A binder for this site faced a mixed chemical problem. The surface of the target, a bacterial DUF4258 domain-containing protein, combined greasy side chains, which favor burial, with positive charges and backbone polar groups, which need partners once water is pushed aside. The binder was a nanobody, numbered here sequentially along its chain. Every structure and every effect on binding came from computation, with nothing measured.

The target sequence: MRIIYTRHFCEQLEERKRNSPVPLTIELIEDTIKNPDLVMQDPKYSKREWRIKKVAGRCFKVIVEDMGKEIVAITLMFDRTLRRKGLCR

The starting nanobody: QVQLAESGGGLVQPGGSLRLSCSASGGDFKAMIMGWYRQAPGKQRELVASIFVSSDRITNYADSVKGRFTISRDNVEKRVYLEMNNLKPEDTAVYYCNAEEDYREYWGQGTQVTVSS

Structure prediction before any mutation:
Amino acid sequence: MRIIYTRHFCEQLEERKRNSPVPLTIELIEDTIKNPDLVMQDPKYSKREWRIKKVAGRCFKVIVEDMGKEIVAITLMFDRTLRRKGLCR
Amino acid sequence: QVQLAESGGGLVQPGGSLRLSCSASGGDFKAMIMGWYRQAPGKQRELVASIFVSSDRITNYADSVKGRFTISRDNVEKRVYLEMNNLKPEDTAVYYCNAEEDYREYWGQGTQVTVSS
Repeated sequence: MRIIYTRHFCEQLEERKRNSPVPLTIELIEDTIKNPDLVMQDPKYSKREWRIKKVAGRCFKVIVEDMGKEIVAITLMFDRTLRRKGLCR
Repeated sequence: QVQLAESGGGLVQPGGSLRLSCSASGGDFKAMIMGWYRQAPGKQRELVASIFVSSDRITNYADSVKGRFTISRDNVEKRVYLEMNNLKPEDTAVYYCNAEEDYREYWGQGTQVTVSS
């Protein structure tokens, strides 16, 4: 499985690193994409999914487009709505 | 822009059942994370149940209602439901429908549920 990182993803990664509750390493990102705790359909974009891993009591989310042999990583965040509504597990 | 309206509240005896309904207008209902909250007199509002998009069936329940309450949604009719079974006096509260779309939160005006002999 090949992972392609967009410019937007890289910009968001640098922004999120400043205040992240855990180190945002490539290992964590790739583990989340390859071995998520949850996969959810993006509510607005049918070609996108949310790959979610529970990390330090938070919902780490990577938004991807799964193209089969390739996965395009679009953006990442700690999703506060999913945590607040208990939907991370 | 989003408007939520609850219905189905009322007075019921302990052990009874009620079905709450919430209709949504405006916004994109299929993209909304829906929930039910409740507030009893003198208490803080608390999350009762939440539901993601219907195709994933991802739900959450407060421990106090787990096994007795069921949240569901109908994306065609733009409604969310709360089936409440085996009701107890401690379930007495105003129940609020809640929606979140694009990090904006919307609330209904609430419907009273009273569980009393």

At the outset, the binder's CDR2 lay against target M40, W50, L82 and L87, while framework and CDR3 side chains gathered around target K85. Each candidate carried mutations in the binder and was compared with the reference, the best design up to that point.

The first candidate combined K30Y in CDR1 with D56P in CDR2, replacing residues that had no steady hold on the target. The pair was computed to be unfavorable. Y30 only grazed target P43 and P56 touched nothing, while binder F52 lost its contact with target L82 and binder V53 its contact with P43. Those losses may have outweighed so faint a gain.

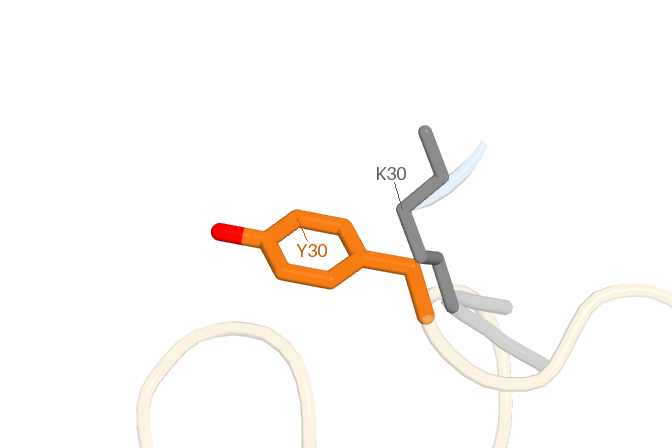
K30Y is shown with the old side chain gray and the new one orange; target residues, blue in these close-ups, are too distant to appear here. In every panel, a dashed line is a polar contact in that particular model; some don't hold up in repeat predictions, and the text doesn't count them.

Next came F52Y in CDR2 and E100D in CDR3. F52 had rested on target M40, W50, L82 and L87; E100 had hydrogen-bonded to target T81, leaned on T81 and K85, and paired with R84. This combination was computed to be favorable and became the reference. Y52 kept the ring's packing and added a hydrogen bond to the backbone of target Q41. The shorter D100 gave up the T81 hydrogen bond but formed salt bridges with both R84 and K85, as binder E105 let go of K85. Either mutation could have supplied the gain.

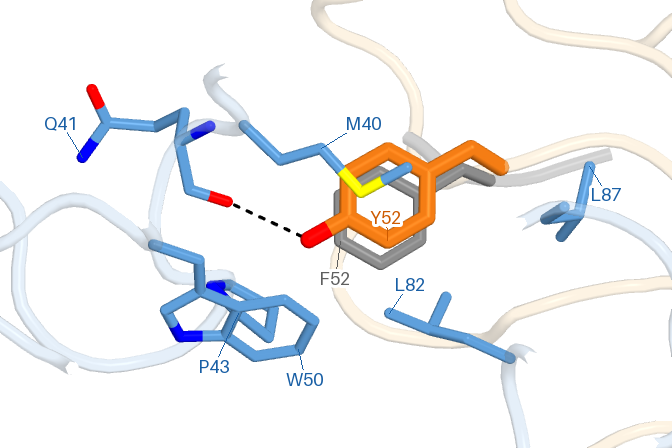
F52Y is shown among target M40, Q41, W50, L82 and L87.

K30E was then paired with Y52F, changing a lysine without steady contacts and the tyrosine bonded to target Q41. The computed effect was strongly unfavorable. F52 retained the hydrophobic contacts but had no hydroxyl for Q41, E30 found no partner, and binder A31 came off target P43. The missing hydrogen bond was a plausible cause, though the charge reversal may have contributed.

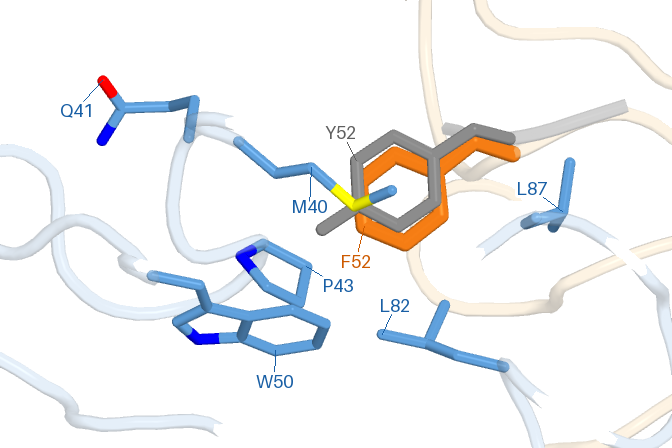
Y52F is shown with target M40, Q41, W50, L82 and L87.

Another candidate carried A31F, I58F, T59Y and N98D. On the target, A31 had touched P43, I58 had touched M40, the backbone of T59 had bonded to R89, and N98 had bonded to K85. Together they were computed to be neutral, and the reference stayed. F31 covered target Q41 and P43, F58 lay on L38 and K54, Y59 brushed L87, and D98 formed a salt bridge with K85. But binder Y52 lost its Q41 bond and its packing on W50 and L82, so gains and losses apparently cancelled.

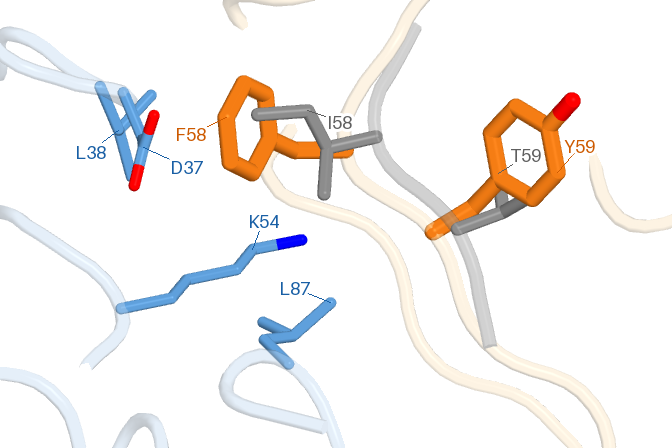
I58F and T59Y are shown near target L38, K54 and L87, with the old binder laid onto the new pose.

A31S and S55E altered the alanine resting on target P43 and a CDR2 serine with no regular partner. The calculation found them unfavorable. S31 traded that packing for a hydrogen bond to the P43 backbone, and E55 engaged nothing. An exposed hydrogen bond competes with water, so it may have been a poor exchange.

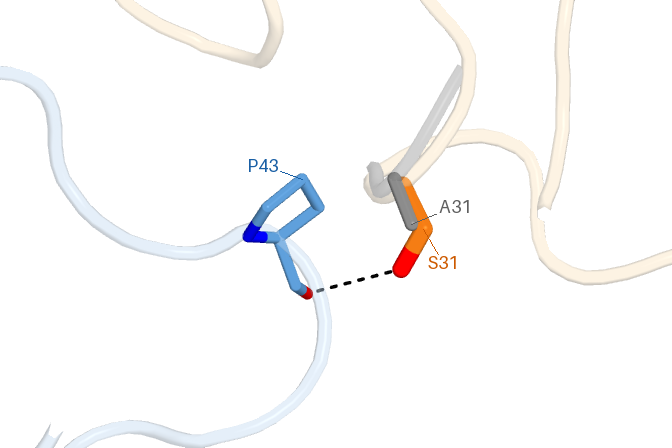
A31S is shown beside target P43.

S50V, V53L, S55G and D102S arrived together. Binder S50 had packed against target K85 and bonded to its backbone; V53 and D102 had only skimmed target P43 and K44, and S55 had been free. The set was computed to be highly unfavorable. No reliable pose emerged, so new contacts could not be read. Valine could not have replaced the serine's side-chain hydrogen bond, but it was only one suspect.

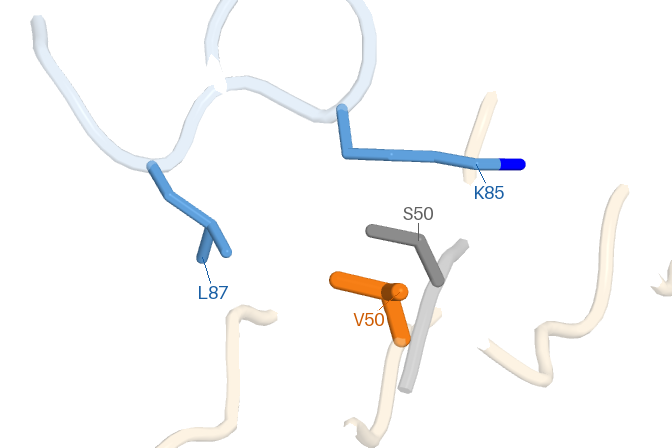
S50V is shown with target K85 and L87.

The following candidate made K30R, S54A, S55Q and E101L, all at positions lacking steady target contacts. It was computed to be strongly favorable and took over as the reference. Q55 lay across target M40 and Q41 and hydrogen-bonded to the Q41 backbone. R30 barely reached P43, and A54 and L101 stayed clear of the target. Binder Y37 gained packing on target K85, while Y52 left L82 and L87 and D100 stopped packing on K85. Glutamine's long, amide-tipped side chain offered the clearest explanation, although its share was not isolated.

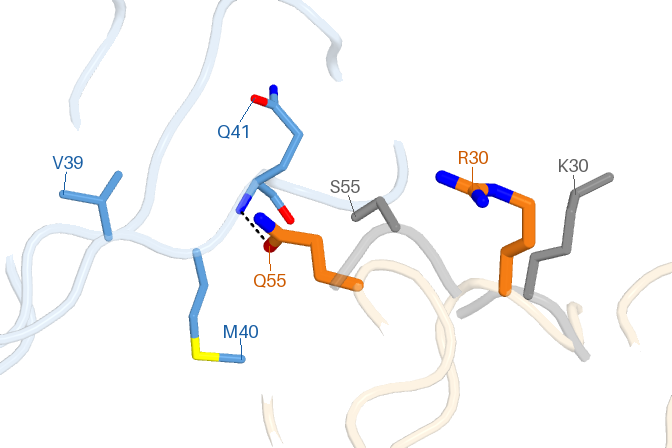
S55Q and K30R are shown with target V39, M40 and Q41.

A54T and Q55I then changed the unengaged alanine and the glutamine that held target M40 and Q41. By computation, this was very unfavorable. T54 just brushed target Q41 and P43, and I55 made no lasting contact. Binder Y37 lost its packing on target K85, and a new bond from binder Y103 to target K61 did not compensate. Isoleucine probably lacked both the reach and the polar tip for this spot.

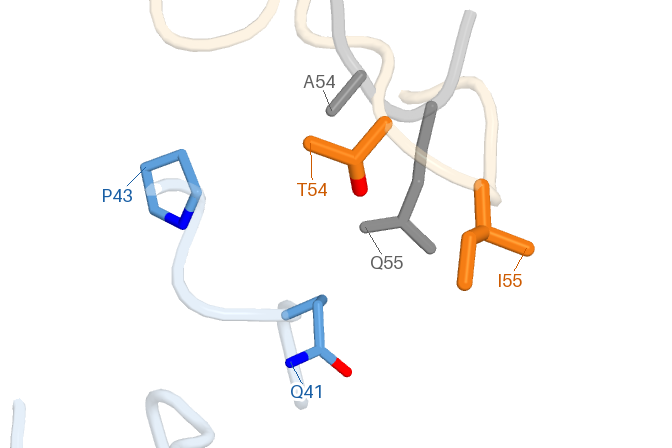
Q55I and A54T are shown near target Q41 and P43, with the old binder laid onto the new pose.

I33L and E105Y replaced a CDR1 isoleucine lying on target T81 and K85 and a CDR3 glutamate then paired with target R84. The pair came out as strongly unfavorable in the calculation, with no trustworthy pose. Leucine's different branching may have fitted poorly against the target's helix, or the loss of a negative charge near R84 may have mattered.

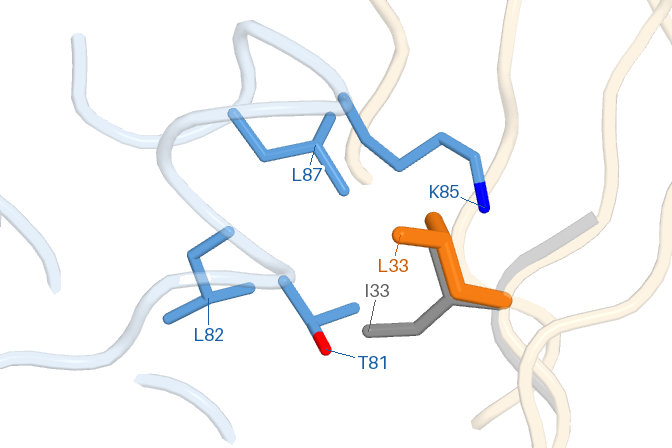
I33L is shown with target T81, L82 and K85, laid onto the reference pose.

With S50R and Y52T, the mutations fell on the serine bonded to the backbone of target K85 and the tyrosine contacting target M40 and Q41. A large unfavorable effect was computed, and the binder could not be placed with confidence. Arginine would have brought bulk and positive charge next to a lysine, while threonine was probably too short to stand in for tyrosine.

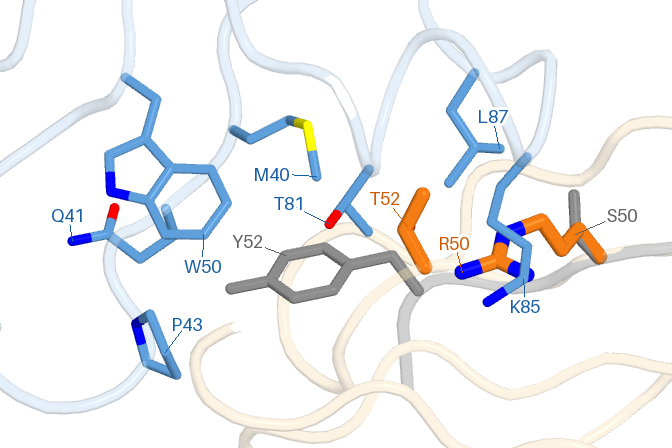
S50R and Y52T are shown with target M40, Q41, W50 and K85, laid onto the reference pose.

The same serine and tyrosine, with their backbone bonds to target K85 and Q41, next underwent S50E and Y52R. This too was computed to be severely unfavorable, leaving the pose uncertain. Glutamate might seem a natural partner for K85, but it cannot donate a hydrogen bond as serine does and may not have fitted. Arginine would also have put a charge against a largely hydrophobic patch.

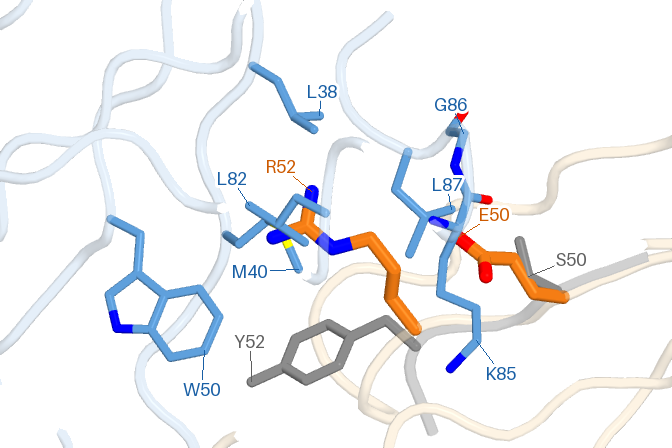
Y52R and S50E are shown with target M40, W50, K85 and L87, laid onto the reference pose.

R30F, M32Y, Y52F and Q55I followed. R30 had grazed target P43, M32 had no steady partner, and Y52 and Q55 had each packed on target M40 and bonded to the Q41 backbone. The prediction was strongly unfavorable, without a dependable pose. Neither replacement in CDR2 could hydrogen-bond through its side chain, a likely cost, though the new CDR1 rings could not be cleared of blame.

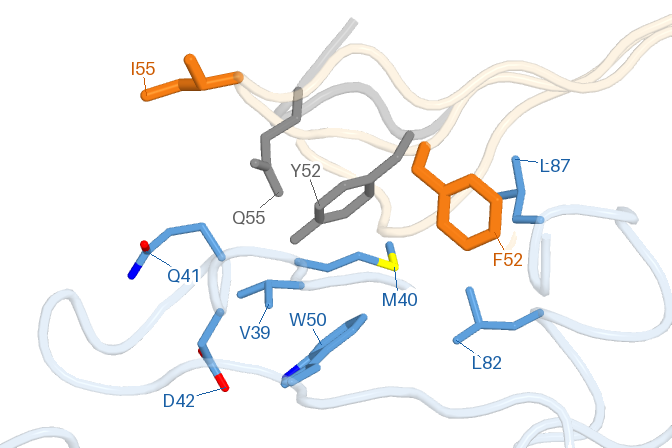
Y52F and Q55I are shown with target M40, Q41 and W50, laid onto the reference pose.

I58L and E105Q modified the isoleucine on target M40 and the glutamate paired with target R84. Conservative as they looked, they were computed to be very unfavorable, and no credible complex formed in the model. Like the earlier candidate with E105Y, this one removed the charge at 105, but each also reshaped a hydrophobic contact, leaving the cause open.

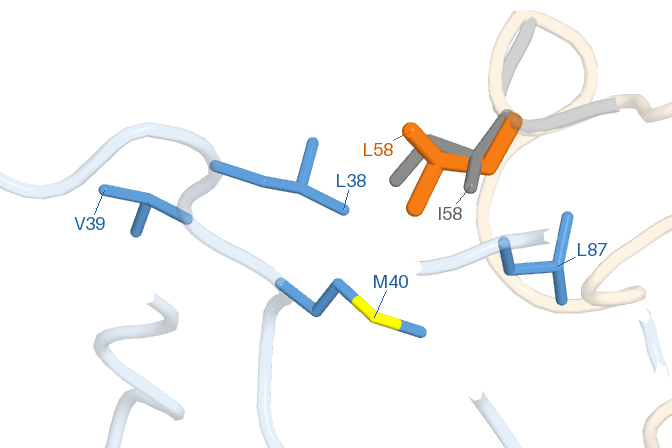
I58L is shown near target L38, M40 and L87, laid onto the reference pose.

D56P was tried alone, at a position with no steady target contact. Its computed effect was neutral, and it was not kept. P56 likewise stayed off the target, and the loop seemed to tolerate it. That cast suspicion on K30Y in the first candidate, although the reference had changed since.

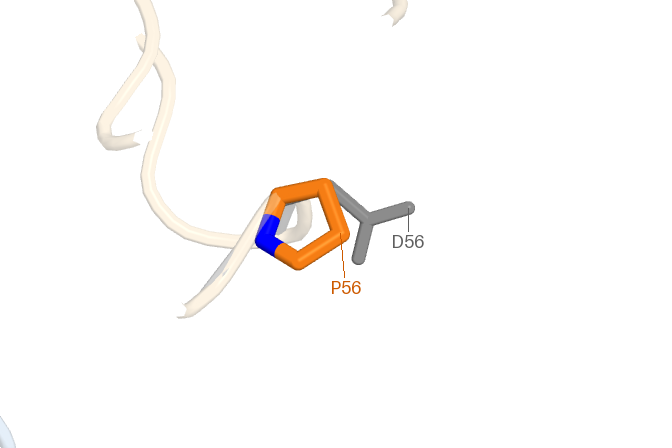
D56P is shown with no target residue close enough to be drawn.

I58F was also tested by itself, replacing the isoleucine that rested on target M40. It was computed to be favorable, and this candidate became the reference. F58 kept M40 and extended onto target L38, while binder A54 settled against target P43. The broad ring probably covered more of the strand's hydrophobic face. Unlike in the earlier combination containing I58F, binder Y52 retained its bond to target Q41.

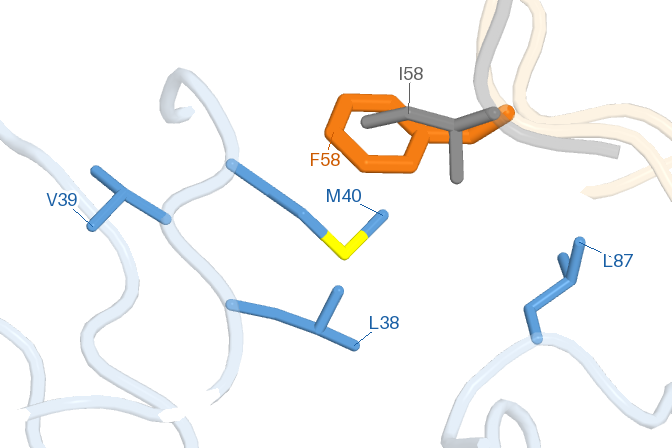
I58F is shown against target L38, M40 and L87.

Y52F and N98G changed the tyrosine contacting target M40, W50 and Q41 and the asparagine bonded to target K85. The outcome was computed to be strongly unfavorable, and no convincing pose was found. The mutations removed hydrogen-bonding groups from both halves of the interface, and glycine may also have loosened the base of CDR3.

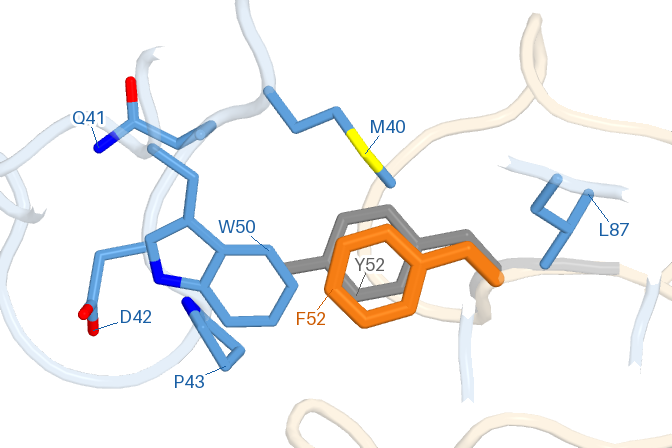
Y52F is shown with target M40, Q41 and W50, laid onto the reference pose.

R30Y, Q55S, D56P and R57S made up a further candidate. By now R30 bonded to the backbone of target P43, Q55 held M40 and Q41, D56 was free, and R57 skimmed target V39. The calculation rated the set unfavorable. Y30 packed on P43 without the hydrogen bond, S55 scarcely reached Q41, and P56 and S57 made no steady contact. Since D56P alone had been neutral, the lost backbone bonds were the likelier cause.

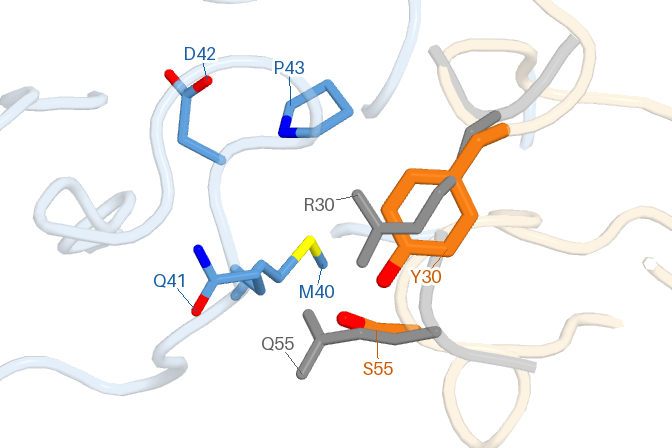
Q55S and R30Y are shown with target M40, Q41 and P43.

The best design overall was therefore the one produced by I58F alone on its reference, carrying K30R, F52Y, S54A, S55Q, I58F, E100D and E101L relative to the start. It was predicted to bind far better than the starting nanobody, with a confidently modelled interface.

Its sequence: QVQLAESGGGLVQPGGSLRLSCSASGGDFRAMIMGWYRQAPGKQRELVASIYVAQDRFTNYADSVKGRFTISRDNVEKRVYLEMNNLKPEDTAVYYCNADLDYREYWGQGTQVTVSS

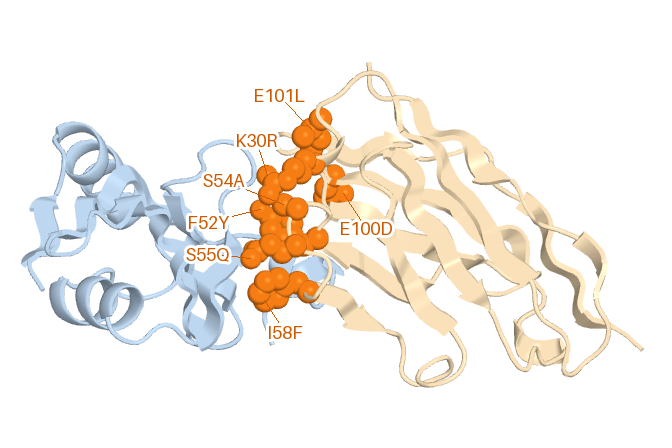
The final complex is shown with the target pale blue, the binder pale orange, and side chains differing from the start as orange spheres.

For this target, the predictions favored a binder that gripped two regions. Along target L38 to P43, they favored hydrophobic cover together with hydrogen bonds to the backbone: tyrosine at binder 52 and glutamine at 55, both on M40 and bonded to Q41, phenylalanine at 58 over L38 and M40, and arginine at 30 reaching P43. Around target K85, they favored a small serine at 50, asparagines at 60 and 98, packing from I33, Y37 and L47, and an aspartate at 100 pairing with both R84 and K85.

The predictions went against candidates that removed the hydroxyl at 52, the amide at 55 or the charge at 105, or that put larger or charged side chains at 50. Only I58F and D56P were tested alone, so the other preferences remained inferences from combinations. Within that limit, the calculations favored extending hydrophobic contact while keeping the hydrogen bonds to the target's backbone intact.